# Fitting a nanobody to a BrnT family toxin

How can a binder grip a surface where carboxylates, greasy side chains and backbone polar groups lie side by side? Charges need partners, hydrocarbon needs cover, and hydrogen bonds need precise geometry. A helix and its neighboring loops on a bacterial BrnT family toxin pose this problem to a nanobody.

Target sequence: MIDLHRVEGFEWDPGNARKNEKHGVTQAEAEQIFVNEPLLLLADDKHSHREARFYALGKTNEERLLHISFTFRGNGTRIRIISARPMHRKERSIYEQKTP

Starting nanobody: QVQLVESGGGLVQAGGSLRLSCAASGFTVSSYRMYWYRQAPGKEREWVAAIRRSGGSTRYADSVKGRFTISRDNAKNTVYLQMNSLKPEDTAVYYCNVLAQNSSGRVEAYWGQGTQVTVSA

Numbering runs sequentially along each chain, without an antibody scheme. All structures and outcomes here come from computation, not experiment. Each round makes swaps in the working design, the best nanobody so far, and is compared with it.

## Round 1

The first swaps are Arg53 to Thr in CDR2 and Leu99 to Ile in CDR3. Arg53 hydrogen-bonds to the target's Val35 backbone and Glu37, while Leu99 rests against its Val7, Glu8 and Val35.

The pair scores far below the starting design, which is kept. The model cannot place this variant reliably, so contacts offer no explanation and neither swap can be singled out.

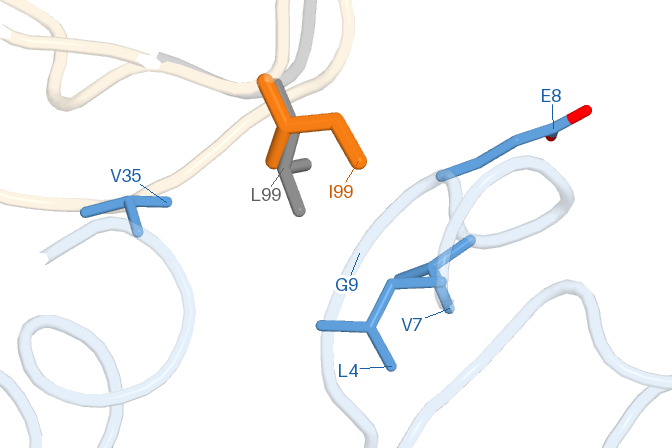
Leu99 to Ile near the target's Val7, Glu8 and Val35, with the old side chain gray, the new one orange and target residues blue. These views use one predicted model apiece and draw its polar contacts as dashes; the text counts only contacts that most of the models share.

## Round 2

Arg53 to Lys keeps the positive charge beside the target's Glu37. With it comes Glu108 to Gln, at a CDR3 position that only grazes the target's Glu8.

The modelled interface is essentially unchanged, and neither swap is adopted. Lys53 lies against Glu37 without arginine's hydrogen bonds, suggesting that these are dispensable. Gln108 remains peripheral.

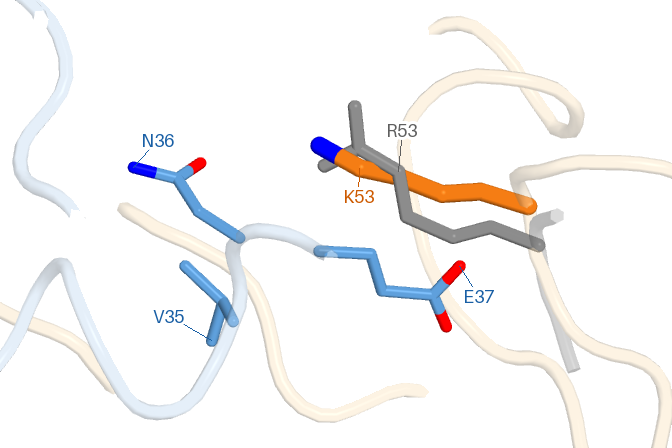
Arg53 to Lys beside the target's Val35, Asn36 and Glu37.

## Round 3

Arg33 to Gln in CDR1 is paired with Ala109 to Pro in CDR3. Arg33 hydrogen-bonds to the target's Phe34 backbone and forms a salt bridge with its Glu37. Ala109 packs on the target's Glu8 and bonds to it backbone to backbone.

This variant underperforms in silico and is dropped. Gln33 merely brushes the target's His5, and Pro109, which has no amide hydrogen, keeps only the packing. New salt bridges from the binder's Arg45 to Glu8 and Arg53 to Glu37 apparently cannot compensate.

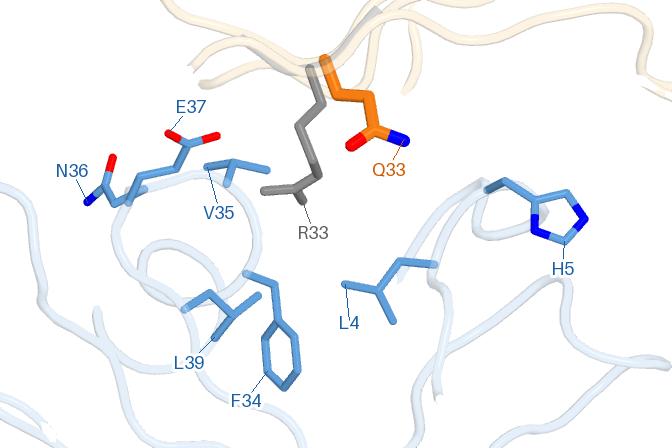
Arg33 to Gln among the target's His5, Phe34 and Glu37.

## Round 4

Next come Ser31 to Thr in CDR1 and Arg59 to Asn in CDR2. Ser31 hardly reaches the target's Val35, whereas Arg59 forms a salt bridge with its Asp3.

The variant scores level with the working design, which stays. Neither new residue holds a steady contact, so that salt bridge seems to matter little, perhaps because water competes for the charges.

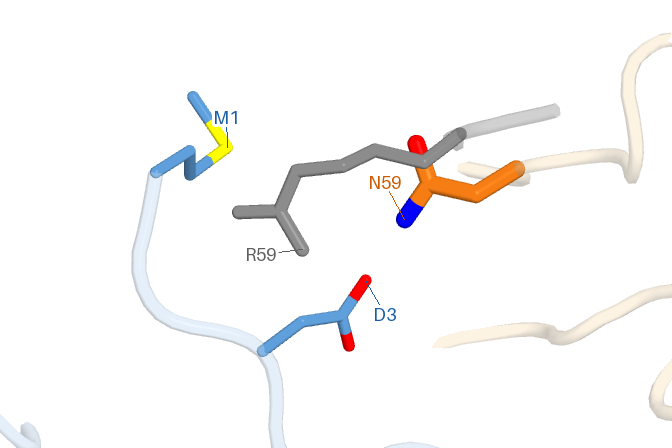
Arg59 to Asn near the target's Met1 and Asp3.

## Round 5

Arg52 to Tyr replaces a CDR2 side chain that just skims the target's Glu37.

The modelled interface improves, and Tyr52 joins the working design. It hydrogen-bonds to the target's Asp3, while the binder's Arg53 loses its bond to the Val35 backbone. A rigid ring may position a polar group better than an underused, flexible arginine does.

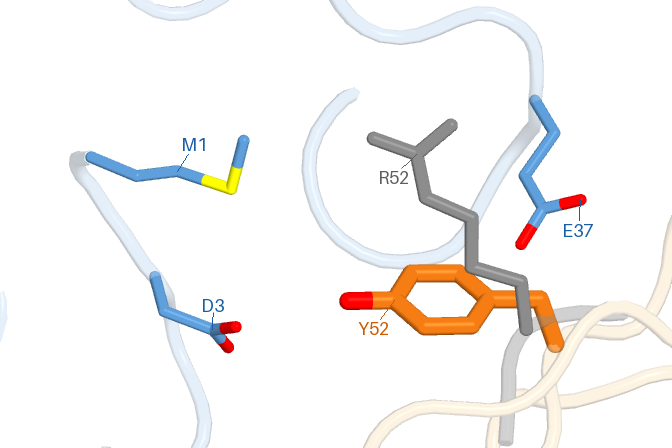
Arg52 to Tyr with the target's Met1, Asp3 and Glu37.

## Round 6

Glu108 to Asp and Ala109 to Thr both face the target's Glu8. Glu108 has only glancing contact, while Ala109 packs there and makes a backbone hydrogen bond.

The swaps are predicted to destabilize the complex and are discarded. Asp108 stays marginal, and Thr109 packs but loses the bond. Branching may fit poorly here, though the pair leaves the cause uncertain.

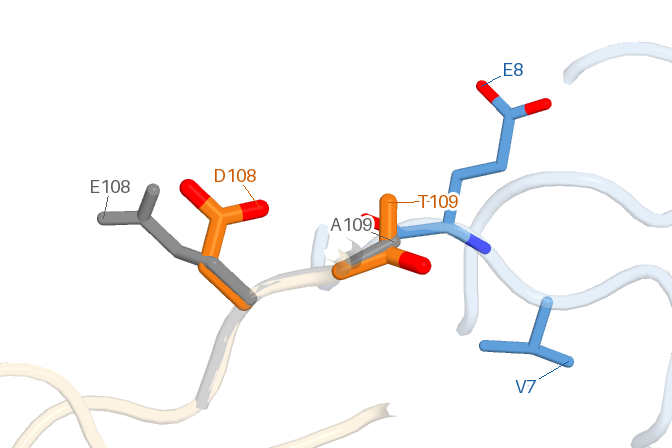
Glu108 to Asp and Ala109 to Thr beside the target's Val7 and Glu8.

## Round 7

Arg53 to Trp is made alone. The arginine now hydrogen-bonds to the target's Asn36, packs on its Glu37 and bonds to that residue through the backbone.

It scores below the working design, so arginine stays. Trp53 retains only the packing on Glu37. In this setting, the large ring seems to find too little surface to repay what it displaces.

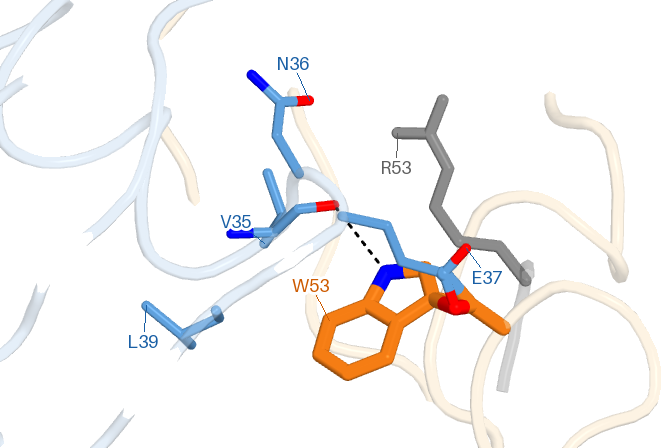
Arg53 to Trp near the target's Val35, Asn36, Glu37 and Leu39.

## Round 8

Arg53 to Asp and Ser54 to Asn alter adjacent CDR2 residues. Both originals hydrogen-bond to the target's Glu37, and Arg53 also bonds to its Asn36.

The modelled interface deteriorates, and the pair is set aside. Asp53 puts negative charge near Glu37, and Asn54 scarcely reaches it. Repulsion and lost bonds could both contribute, even though the binder's Arg33 regains a salt bridge with Glu37.

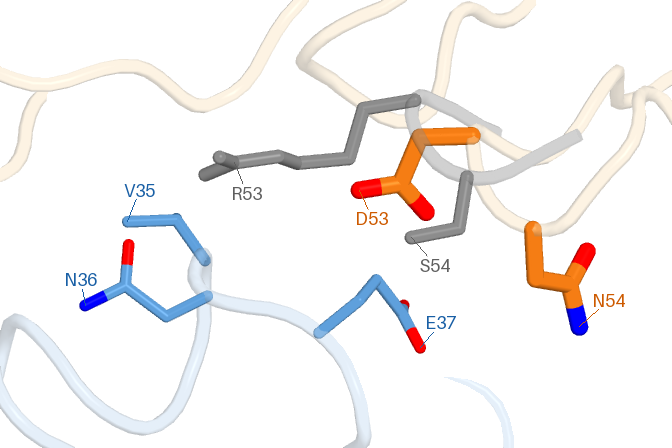
Arg53 to Asp and Ser54 to Asn by the target's Val35, Asn36 and Glu37.

## Round 9

Gln101 to Ser shortens a CDR3 residue that hydrogen-bonds to the target's Asn61.

The variant outperforms in silico and becomes the working design. Ser101 keeps the bond, and the binder's Gly105 and Val107 now engage the target's Gln32, by a backbone hydrogen bond and by packing respectively. Ala109 gives up its backbone bond to the target's Glu8. Serine may let CDR3 settle differently against the helix.

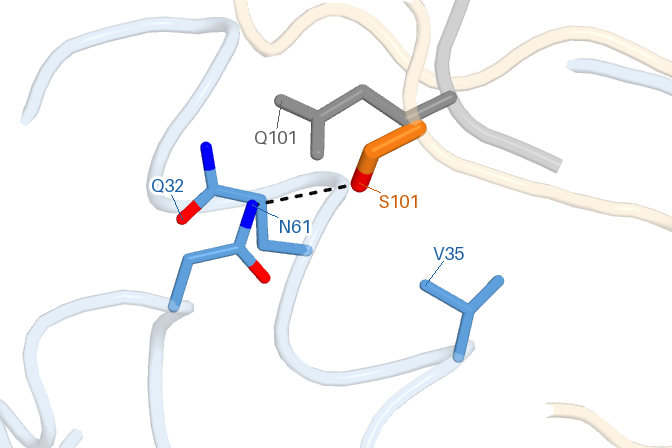
Gln101 to Ser with the target's Gln32, Val35 and Asn61.

## Round 10

Arg53 to Trp returns, accompanied by Arg59 to Tyr. Arg53 has packing and a backbone hydrogen bond with the target's Glu37, and Arg59 pairs with its Asp3.

Together they score above the working design, and both are carried forward. Trp53 now spreads across the target's Val35, Asn36, Glu37 and Leu39, while Tyr59 lightly touches its His5. The binder's Arg33 gains packing on the target's Leu4, and Tyr32 loses its packing on Val35.

Broader coverage plausibly helps, but tryptophan alone underperformed in round 7. The binder's Tyr59, its Ser101 or both may account for the difference.

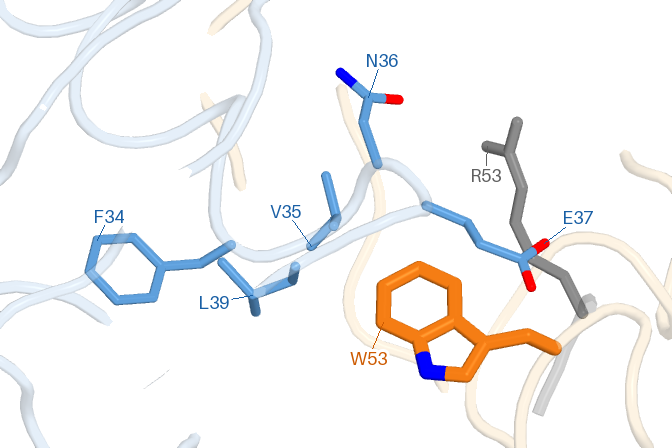
Arg53 to Trp alongside the target's Val35, Asn36, Glu37 and Leu39.

## Round 11

Arg33 to Lys conserves the charge of a residue that packs on the target's Leu4 and hydrogen-bonds to its Phe34 backbone.

Lysine is predicted to destabilize the complex and is rejected. It makes only faint contact with either partner. As glutamine also loses the bond, the position probably needs arginine's reach and flat guanidinium group, beyond charge alone.

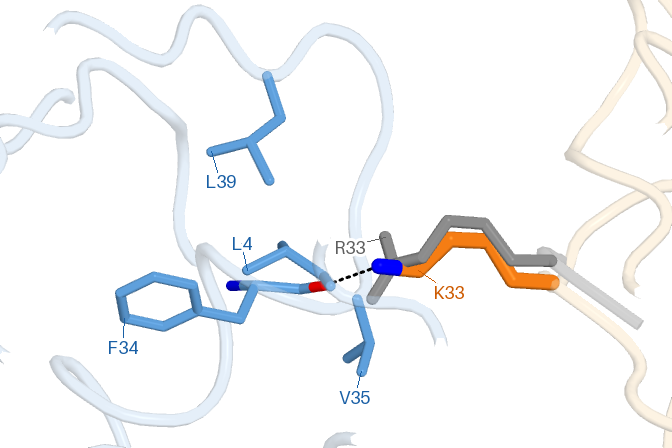
Arg33 to Lys near the target's Leu4 and Phe34.

## Round 12

Ser54 to Ile puts a branched hydrocarbon where a hydroxyl hydrogen-bonds to the target's Glu37.

The modelled interface deteriorates sharply, so serine remains. Ile54 packs on the target's Glu37 and Pro38 and makes a backbone bond to Glu37, but the binder's Trp53 loses its packing on the target's Val35 and Asn36. The bulk likely deprives the carboxylate of a partner and disturbs the neighboring ring.

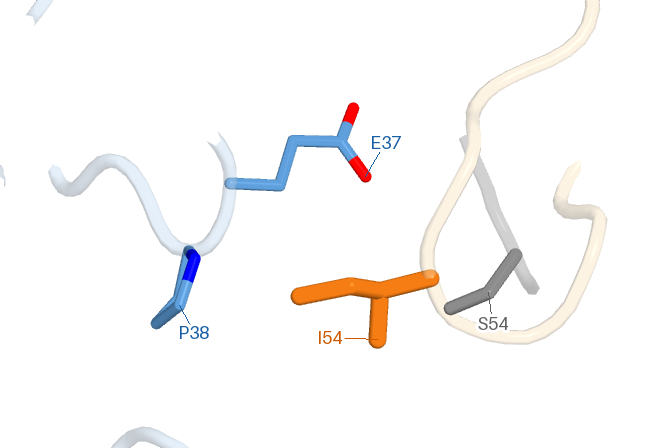
Ser54 to Ile beside the target's Glu37 and Pro38.

## Round 13

Tyr35 to Asn shrinks a CDR1 residue that hydrogen-bonds to the target's Leu4 backbone and leans on its His5.

The result is a tie in silico, and tyrosine is retained. Asn35 barely reaches His5, which suggests that the tyrosine's contacts bring little net benefit.

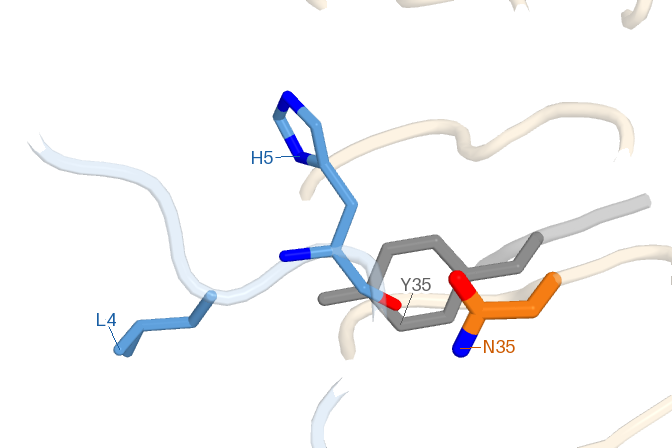
Tyr35 to Asn near the target's Leu4 and His5.

## Round 14

Arg106 to Leu and Val107 to Leu change CDR3 where it meets the target's helix. There Arg106 hydrogen-bonds to Gln27, packs on Ala28 and forms a salt bridge with Glu31. Val107 nestles among the target's Phe10, Glu31, Gln32 and Val35, bonding to Glu31 through its backbone.

The pair underperforms by a wide margin and is abandoned. No dependable binding arrangement emerges. Losing arginine's polar contacts or crowding valine's niche could each be responsible.

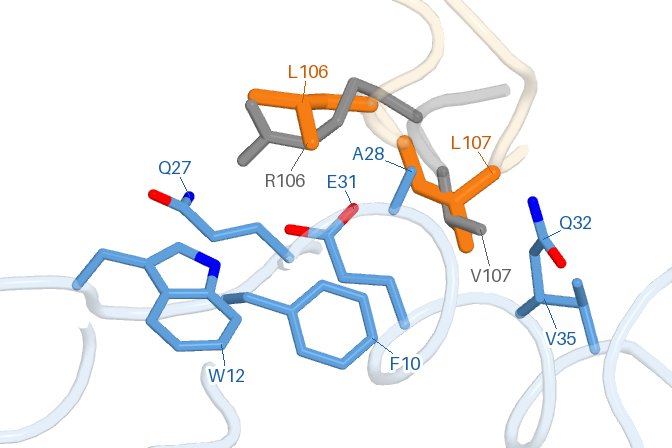
Arg106 to Leu and Val107 to Leu by the target's Phe10, Gln27, Glu31 and Val35.

## Round 15

Ala109 to Tyr greatly enlarges a side chain that rests on the target's Glu8.

It scores below the working design and is not kept. Tyr109 still packs on Glu8, but the binder's Trp111 no longer does, although Tyr32 recovers its packing on the target's Val35. The ring seems to displace a useful neighbor.

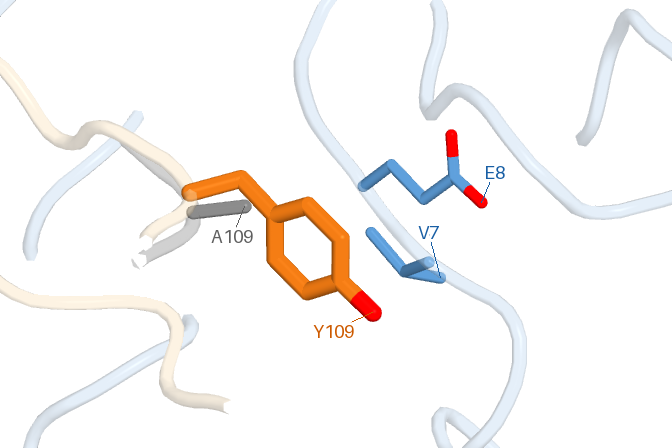
Ala109 to Tyr beside the target's Val7 and Glu8.

## Round 16

Tyr32 to Lys and Tyr35 to Arg add positive charge to CDR1. Tyr32 just brushes the target's Val35, while Tyr35 bonds to its Leu4 backbone and packs on its His5.

The swaps are predicted to stabilize the complex, and both enter the working design. Lys32 hydrogen-bonds to the target's Val35 backbone, and Arg35 to the backbone of its Leu4, His5 and Val7. The binder's Leu99 and Arg106 also gain packing on the target's Val7 and Gln27, respectively. Long, charged donors likely suit these carbonyl oxygens, though the credit cannot be divided.

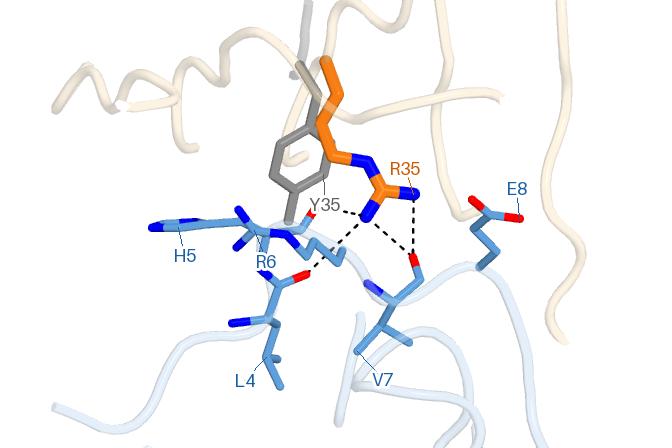
Tyr35 to Arg along the target's loop from Leu4 to Glu8.

## Round 17

Ser101 to Gly and Ala109 to Gly remove side chains from CDR3. Ser101 hydrogen-bonds to the target's Asn61, and Ala109 packs on its Glu8.

The modelled interface deteriorates, and both originals stay. Gly101 has no lasting contact and Gly109 only grazes Glu8, though the binder's Tyr37 gains a bond to the target's Arg6 backbone. Lost contacts and a floppier loop are both plausible costs.

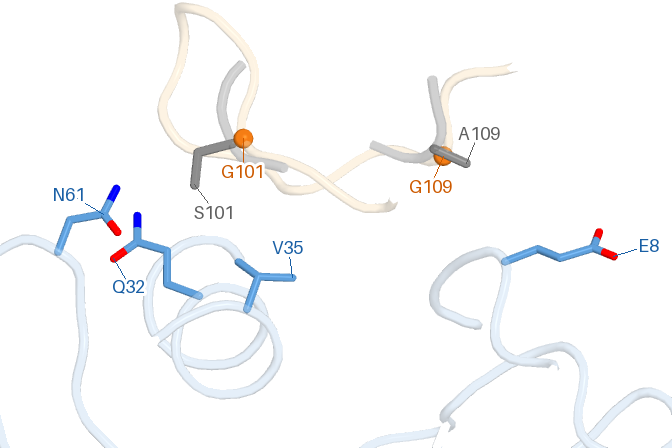
Ser101 to Gly and Ala109 to Gly with the target's Glu8, Gln32 and Asn61.

## Round 18

Gly55 to Asn adds a side chain to a CDR2 position at the fringe of the target's Glu37.

The prediction hardly moves, and glycine is kept. Asn55 finds no consistent partner, so it probably sits outside the interface.

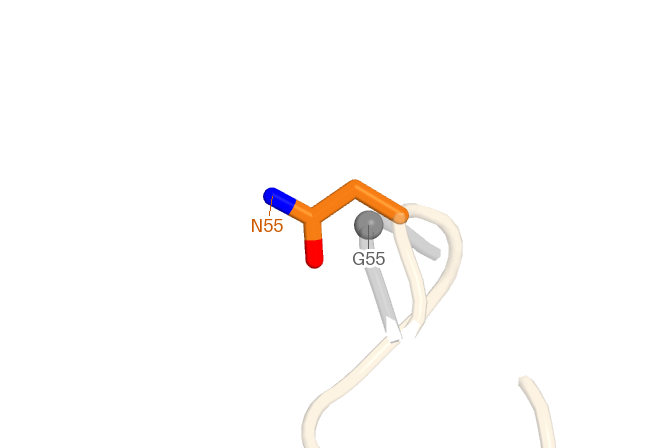
Gly55 to Asn, with no target residue near enough to be drawn.

## Round 19

Tyr59 to Phe is combined with Ser101 to Phe. Tyr59 now packs on the target's His5, and Ser101 hydrogen-bonds to its Asn61.

The variant scores on a par with the working design, which stands. Phe59 keeps its packing, and Phe101 covers the target's Gln32, Val35 and Asn61. However, the binder's Lys32 loses its bond to Val35, and Val107 its packing on Gln32. Gains and losses appear to cancel.

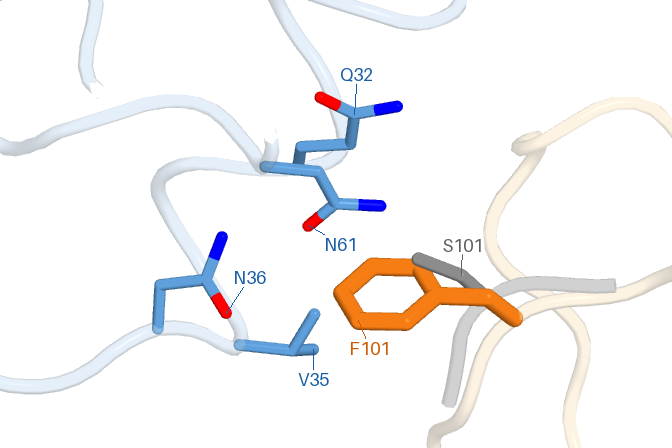
Ser101 to Phe among the target's Gln32, Val35, Asn36 and Asn61.

## What this target wants

The best design is the one from round 16, which scores far above the start and has a confidently modelled interface. It carries Lys32, Arg35, Tyr52, Trp53, Tyr59 and Ser101.

Final nanobody: QVQLVESGGGLVQAGGSLRLSCAASGFTVSSKRMRWYRQAPGKEREWVAAIYWSGGSTYYADSVKGRFTISRDNAKNTVYLQMNSLKPEDTAVYYCNVLASNSSGRVEAYWGQGTQVTVSA

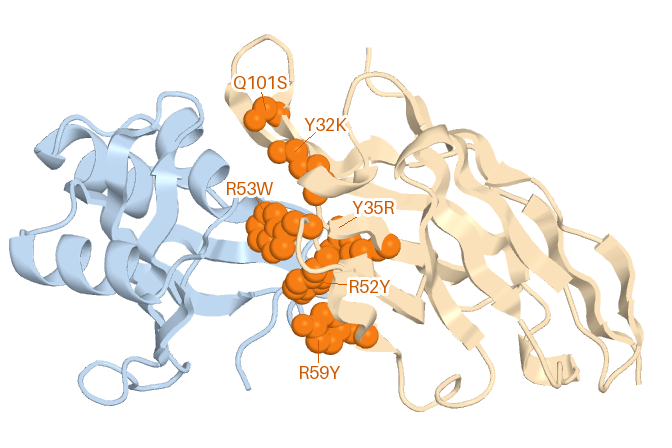
The whole final complex, with the target pale blue, the binder pale orange and side chains that differ from the start as orange spheres.

The predictions favor long, positive hydrogen-bond donors in CDR1, aimed at the target's backbone: Lys32 at Val35, Arg33 at Phe34, and Arg35 along the Leu4 to Val7 loop. They also favor aromatic rings in CDR2. Tyr52 and Tyr59 end up against the target's His5, and Trp53 covers its Val35 to Glu37, although that tryptophan's benefit depends on context. Beside it, a small Ser54 supplies a hydroxyl to the target's Glu37.

In CDR3, the modelled interface rests on Leu99 and Val107 covering the target's Val35, and Arg106 pairing with its Glu31, though none was changed alone. Serine suits binder position 101, opposite the target's Asn61. Alanine suits position 109, sharing the target's Glu8 with the framework's Tyr37, Arg45 and Trp111.

The predictions argue against shortening Arg33, enlarging Ser54 or Ala109, placing an acid near the target's Glu37, or stripping CDR3 side chains down to glycine. Binder positions 31, 55 and 108 show no sign of offering much.